Student: Which surface does this nanobody cover on its target, the CB1 cannabinoid receptor-interacting protein 1-like from Haliotis?

Tutor: It lies across several strands and their neighbouring loops, a mix of charged and hydrophobic side chains. All structures and binding changes here are computed, with none measured at the bench.

Student: The target, possibly one domain of the protein, is: MASNFKVFLAFTKQPKDEPVYQKQDGQRFSVCNTIKLNVNSTYTVSVVIRPQRTLLRLQIQGENLGLNQVKPERDDDDSCKYQASWVTVGFEQSKSAERKELPVVLEMSNGVYMKLALQCKFYPEEETQHCHWGQPLHNIEYECNVPDGCTYVDITSTKLL

The starting nanobody, numbered sequentially rather than by an antibody scheme, is: QVQLQESGGGLVQPGGSLRLSCAASGRILSNNSVSWFRQAPGKEREFVATAGVGLVAAFYADSVQGRFTVSRDNAKNTVYLQMNSLKPEDTAVYYCAINRLHFFSPYERYWGQGTQVTVSS

Co-folded model of the target and the binder:
Amino acid sequence: MASNFKVFLAFTKQPKDEPVYQKQDGQRFSVCNTIKLNVNSTYTVSVVIRPQRTLLRLQIQGENLGLNQVKPERDDDDSCKYQASWVTVGFEQSKSAERKELPVVLEMSNGVYMKLALQCKFYPEEETQHCHWGQPLHNIEYECNVPDGCTYVDITSTKLL
Amino acid sequence: QVQLQESGGGLVQPGGSLRLSCAASGRILSNNSVSWFRQAPGKEREFVATAGVGLVAAFYADSVQGRFTVSRDNAKNTVYLQMNSLKPEDTAVYYCAINRLHFFSPYERYWGQGTQVTVSS
Repeated sequence: MASNFKVFLAFTKQPKDEPVYQKQDGQRFSVCNTIKLNVNSTYTVSVVIRPQRTLLRLQIQGENLGLNQVKPERDDDDSCKYQASWVTVGFEQSKSAERKELPVVLEMSNGVYMKLALQCKFYPEEETQHCHWGQPLHNIEYECNVPDGCTYVDITSTKLL
Repeated sequence: QVQLQESGGGLVQPGGSLRLSCAASGRILSNNSVSWFRQAPGKEREFVATAGVGLVAAFYADSVQGRFTVSRDNAKNTVYLQMNSLKPEDTAVYYCAINRLHFFSPYERYWGQGTQVTVSS
């Protein structure tokens, strides 16, 4: 199993299956980009791992999500794709200057764990004027390495696309 | 080069039914959520339904809930929109679309060519 791999993470809002939006915050916050989400909303969460590596569990804010593995588009595709449904029930709307850290955990085969902290802002249900201001977020690409003898994933690069 | 093709449109009387199909080569449709949209003349394109993949549920616009049903035939790489109890306001060009997660390209929604549905007496 390769020690280097990529993970792609995407959120699309139902029912229209539209990408979420991001905004650049510059240097005002610990992370320069903020992912914009609505409370009480349903999202499809997609994970692609390349080269192939089994995803056993996807957890967001402590909740284990039901994973569905998706057949690759072509038989020679060297990736795995998973999808899950996530509902933002129990989240509070963010204040105007507030940013929230959203923990995400991916548990992979061989006891390997990848831990993420996404900077987010939560908007009222069905609010679109501010929640859709900024750039669409197509996916987040993580370059990943598992150091010899470790079970944690070291993220060597992050790109918001 | 993702190519989606809708079919099954036509003229139908109010209260009638039609089944639309969305087809593509390979496993593109079975690998992605598939959404149906429609556009009436002079109006903006509006959401109709989404067919999720696997455990991801189907979603419907309020205006079609209970009348329309999405389904998949993964062996044929085809997604269907079953439209029952059709009304004149359902008249539109219907499009299928996917959002494809891709390693090296920005988000892009891929659209079919559309199929005309006309509901009139």

What does N31S/R100N do?

Tutor: Predicted affinity falls, and no reliable pose emerges. In the start, CDR1's N31 hydrogen-bonds to the target's K71 backbone and K81, while CDR3's R100 forms a salt bridge with target E73. Neutral asparagine cannot replace that charge, though either edit could be responsible.

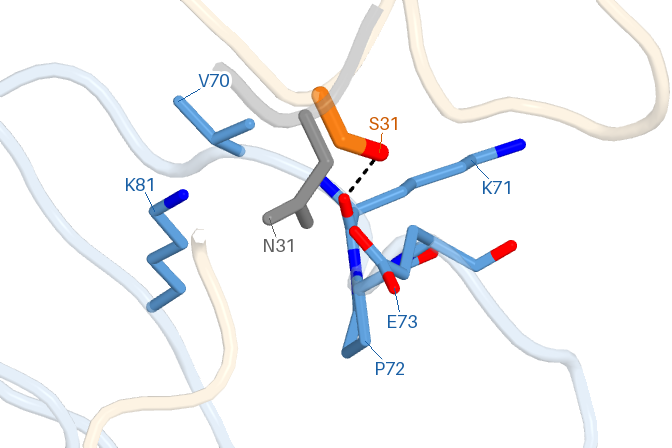
N31S near target V70, K71, E73 and K81, with the old side chain gray, the new one orange and target residues blue. The close-ups each come from a single predicted structure, whose polar contacts are dashed; a bond that most other predictions lack is treated as absent in the text.

Student: What about R27L/V56I?

Tutor: Predicted affinity is lower, with the pose uncertain. R27 in CDR1 pairs with target D75 and hydrogen-bonds to the P72 backbone, and leucine can do neither. V56 in CDR2 only grazes the target, so losing the arginine seems the likelier cause.

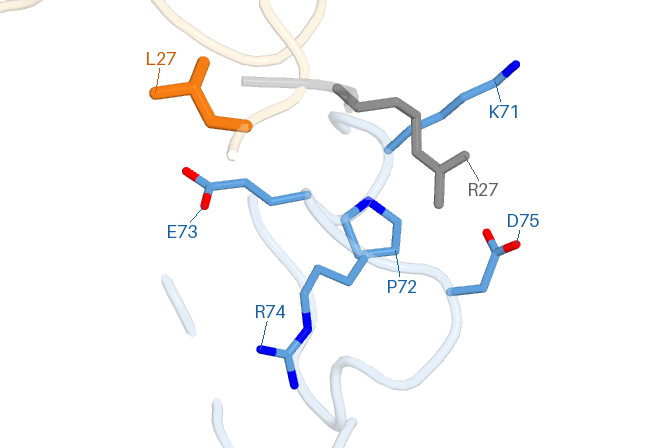
R27L, overlaid on the earlier pose, near target K71, P72, E73 and D75.

Student: And T50Q/F103N?

Tutor: Predicted affinity decreases. CDR2's T50 hydrogen-bonds to the target's P15 backbone, and CDR3's F103 rests against target F8, R50 and S79. The mutant has no dependable placement, perhaps because polar asparagine covers that patch poorly or glutamine is too long.

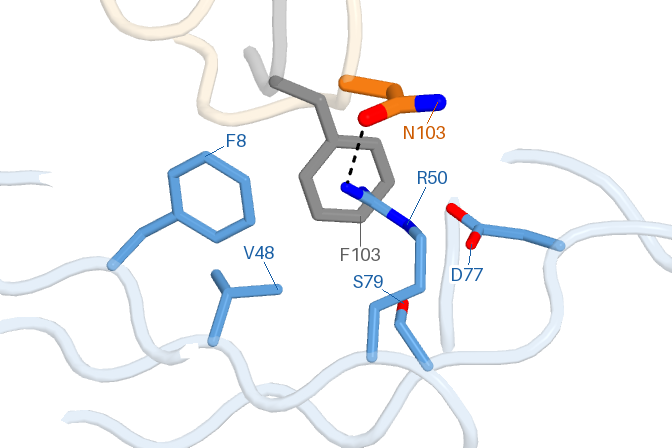
F103N near target F8, V48, R50 and S79.

Student: How does N32Y/F59D fare?

Tutor: It lowers predicted affinity and leaves the docking unresolved. The binder's N32 hydrogen-bonds to target E73 and K81, where tyrosine may not fit. Its F59, in CDR2, lies against target Q14, P15 and T42, where aspartate would replace a broad ring with a small charge.

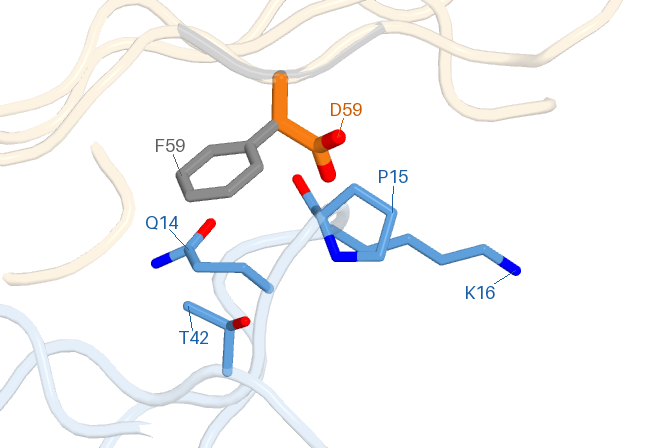
F59D, overlaid on the earlier pose, near target Q14, P15 and T42.

Student: What happens with N31Q/S105A?

Tutor: Predicted affinity falls, without a trustworthy pose. Glutamine keeps N31's amide, but its extra length may misalign the bonds to the target's K71 backbone and K81. CDR3's S105 only brushes target N139.

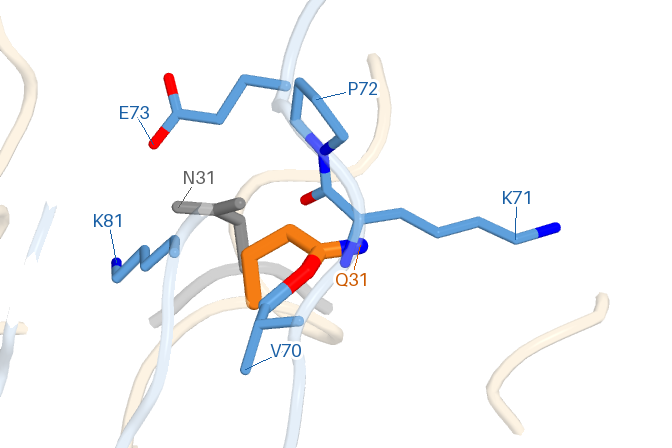
N31Q near target V70, K71, E73 and K81.

Student: And N99E/Y107F, both in CDR3?

Tutor: This mutant's predicted affinity is lower, and its placement unclear. N99 hydrogen-bonds to target D17, so glutamate there could be repelled. Phenylalanine keeps the ring that Y107 sets against target P19 and H138, but drops the hydroxyl.

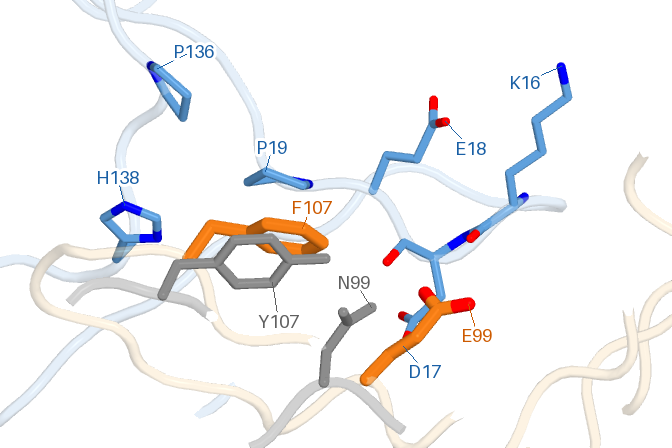
Y107F and N99E, overlaid on the earlier pose, near target D17, P19 and H138.

Student: What does A57L/F104Y do?

Tutor: Predicted affinity rises, making this the current lead. CDR2 position 57 has no stable target contact before or after, and CDR3 position 104 goes from grazing target R50 to having none either. The binder's I28 newly meets target E73, but the edited residues' contacts don't explain the gain.

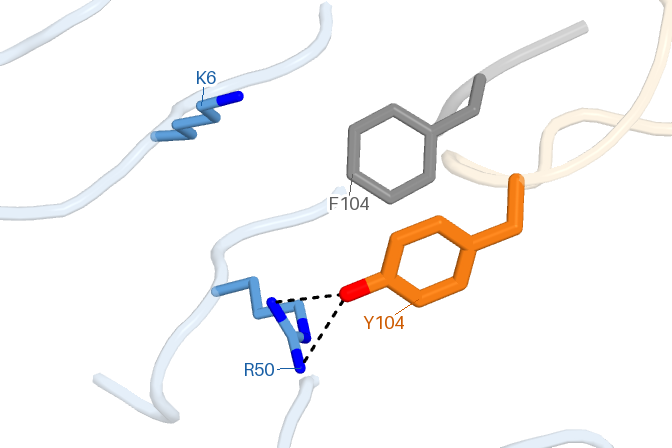
F104Y near target K6 and R50.

Student: What about adding T50Y/N99H?

Tutor: Predicted affinity decreases sharply, and no convincing pose remains. The binder's T50 and N99 hydrogen-bond to the target backbone at P15 and D17, respectively. Rings may be too bulky for such close approaches.

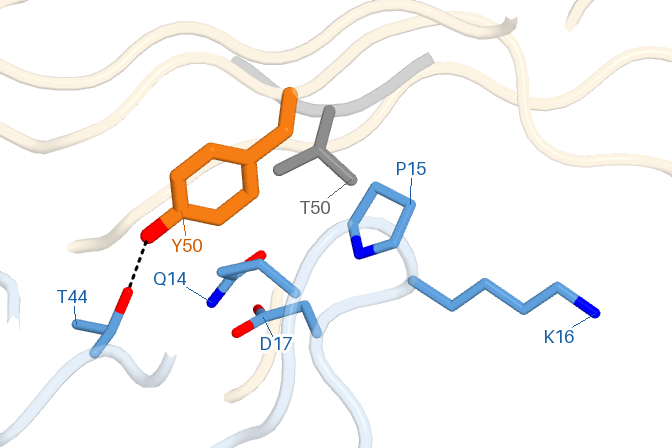
T50Y near target Q14, P15, K16 and D17.

Student: And N31Y/F59H?

Tutor: Against the current lead, predicted affinity is much lower, with no settled pose. Tyrosine may crowd N31's site beside target V70, K71 and E73. Histidine, smaller and more polar than F59, may cover target P15 less well.

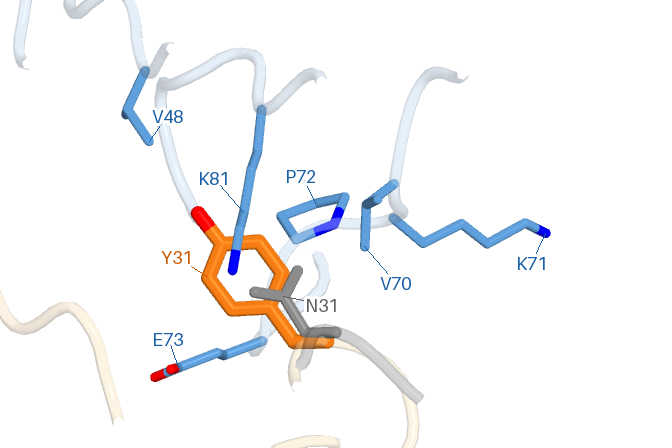
N31Y near target V70, K71, E73 and K81.

Student: How about S35E/V56T?

Tutor: Predicted affinity falls steeply, and the placement becomes doubtful. The binder's S35 sits just at the edge of target K16 and D17, so glutamate might crowd them or repel the aspartate. Threonine adds polarity where binder V56 now leans on target T44.

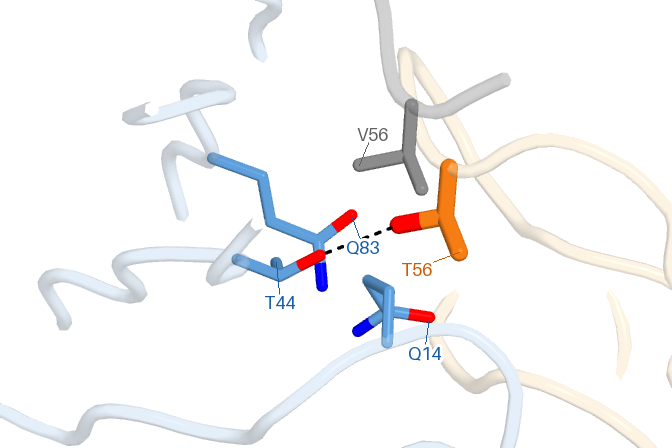
V56T near target Q14, T44 and Q83.

Student: What comes of I28T/F59E?

Tutor: A large decrease in predicted affinity, without a reliable pose. Threonine shrinks the CDR1 side chain touching target E73, and glutamate removes the ring against target Q14, P15 and T42. Both plausibly sacrifice packing.

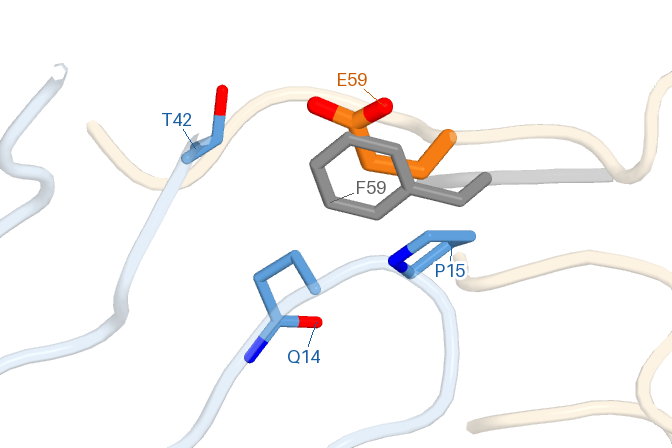
F59E near target Q14, P15 and T42.

Student: And L101R/F103L in CDR3?

Tutor: Predicted affinity increases greatly, and this becomes the current lead, retaining A57L/F104Y. L101 touched target A10, S46, V48 and N139, whereas arginine keeps only S46. L103 holds on to target F8 and trades R50 and S79 for V48.

The backbones of binder H102 and L103 now hydrogen-bond to target N139, and binder S33 bonds to target D17, although CDR1 loses some packing. CDR3 may be settling better against the strands, but neither edit can take sole credit.

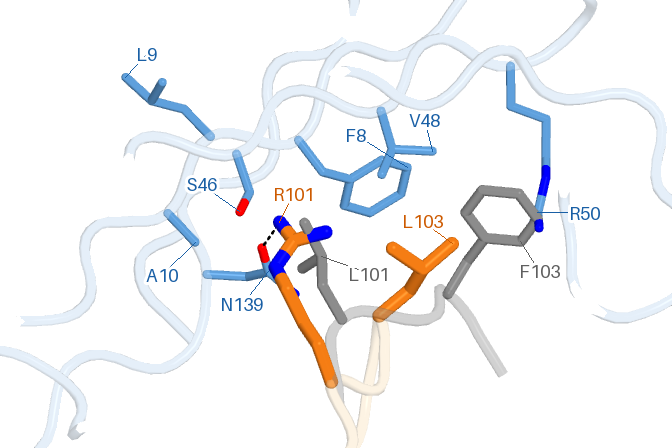
L101R and F103L near target F8, S46, V48 and N139.

Student: What does H102D/Y107F do from there?

Tutor: Predicted affinity is lower. F107 preserves the contacts with target P19 and H138 but loses the hydrogen bonds Y107 now makes to target D17, as expected without a hydroxyl. D102 hardly reaches target N139, losing H102's backbone bond. Either loss could matter.

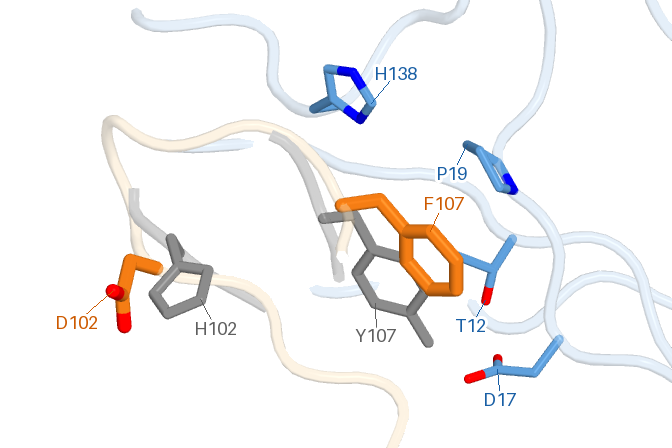
Y107F and H102D near target T12, D17, P19 and H138.

Student: And R100A/Y104W?

Tutor: Predicted affinity falls a long way, leaving the pose undetermined. Alanine cannot make R100's salt bridge to target E73. In the current lead, Y104 hydrogen-bonds to target K6 and E141 and nestles against F8, E141 and L161, a fit that bulkier tryptophan may spoil.

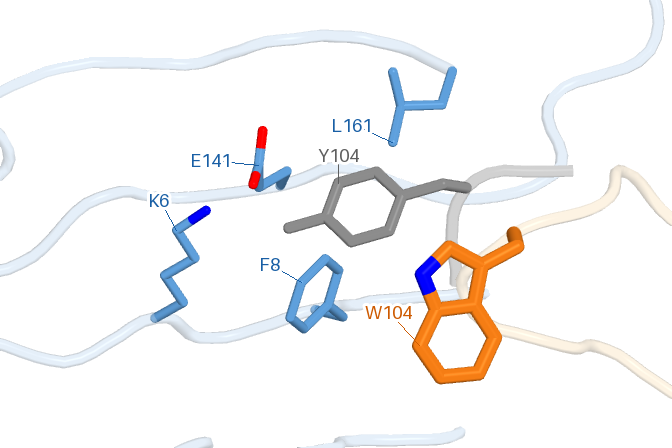
Y104W, overlaid on the earlier pose, near target K6, F8, E141 and L161.

Student: What about S30R/N31S in CDR1?

Tutor: Predicted affinity rises, so both edits join the current lead. S30 only skimmed target V70, whereas R30 lies along target K71, forms a salt bridge with D75 and takes over the P72 backbone bond from binder R27. S31 keeps the bond to the target's K71 backbone and adds one to E73's.

N31S also appeared with R100N, where predicted affinity fell, so its partner edit or the background probably matters.

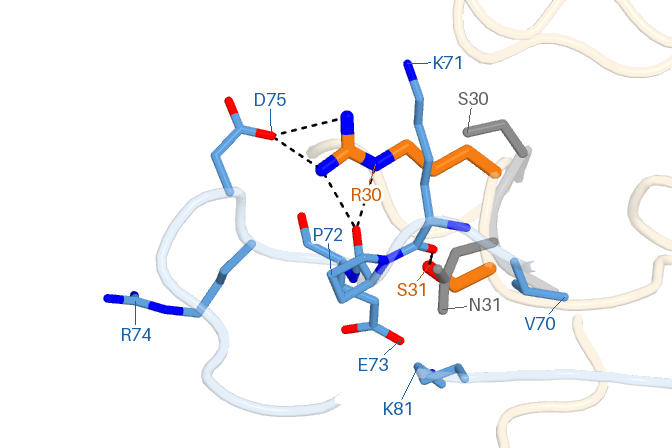
N31S and S30R near target K71, P72, E73 and D75.

Student: How does S31T/R101L fare?

Tutor: Predicted affinity is far lower, with no credible pose. Threonine's extra methyl may disturb S31's bonds to the target's K71 and E73 backbone. Restoring leucine removes the arginine beside target S46, which might matter more than that modest contact suggests.

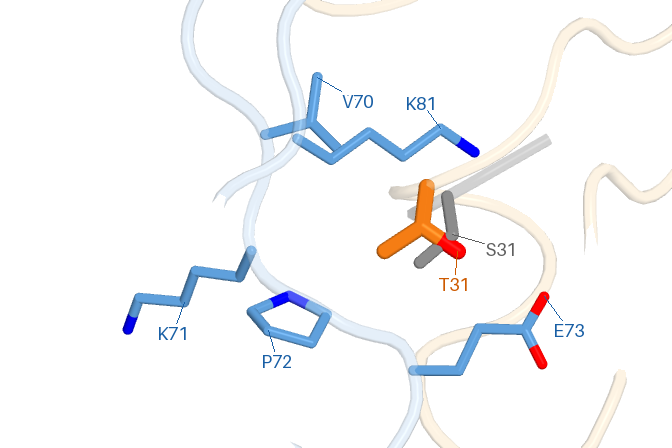
S31T near target V70, K71, P72 and E73.

Student: And F59Y/P106L?

Tutor: Predicted affinity decreases markedly, and the docking is uncertain. Tyrosine adds a hydroxyl to the ring beside target Q14, P15 and T42. Replacing P106, which touches target H138, may loosen CDR3, since proline restrains the backbone.

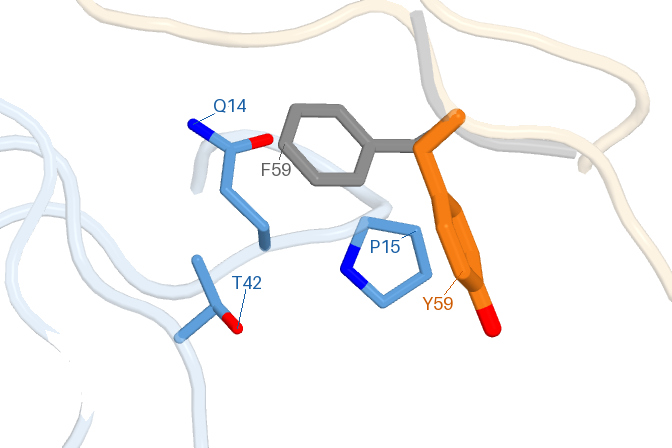
F59Y, overlaid on the earlier pose, near target Q14, P15 and T42.

Student: Which design comes out best overall?

Tutor: The one carrying S30R/N31S/A57L/L101R/F103L/F104Y. Its predicted affinity is far higher than the start's, and its interface is confidently modelled.

Its sequence is: QVQLQESGGGLVQPGGSLRLSCAASGRILRSNSVSWFRQAPGKEREFVATAGVGLVLAFYADSVQGRFTVSRDNAKNTVYLQMNSLKPEDTAVYYCAINRRHLYSPYERYWGQGTQVTVSS

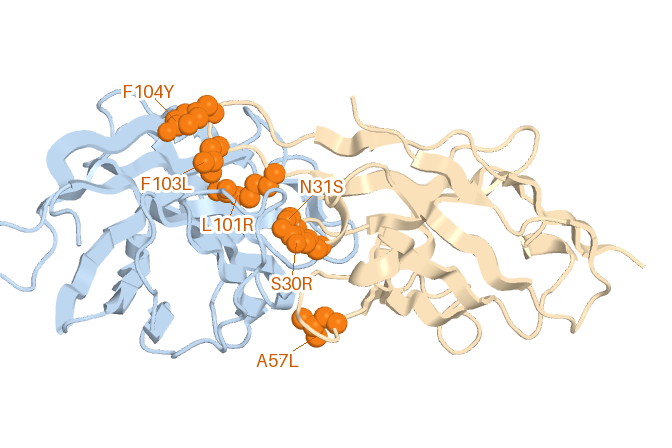
The final complex, with the target pale blue, the binder pale orange and side chains that differ from the start as orange spheres.

Student: So what does this target want from a binder?

Tutor: The predictions favor positive charge facing its acidic loop, with binder R27 and R30 at target D75 and binder R100 at target E73. Small polar residues at binder 31 and 32 supply hydrogen bonds to that loop.

Along the strands, they favor binder L103 against target F8 and V48, with R101 beside it and backbone bonds from 102 and 103 to target N139. Tyrosines offer both a ring and a hydroxyl: binder Y104 at target F8 and K6, and Y107 at target P19, H138 and D17. Binder F47 and F59 cover target P15, T50 bonds to its backbone, and P106 meets target H138.

They disfavor mutants with acids near target D17, larger residues than the starting ones at binder 31 or 50, replacements for F59, or no arginine at 100. Since every edit comes paired with another, these preferences for individual positions remain inferences.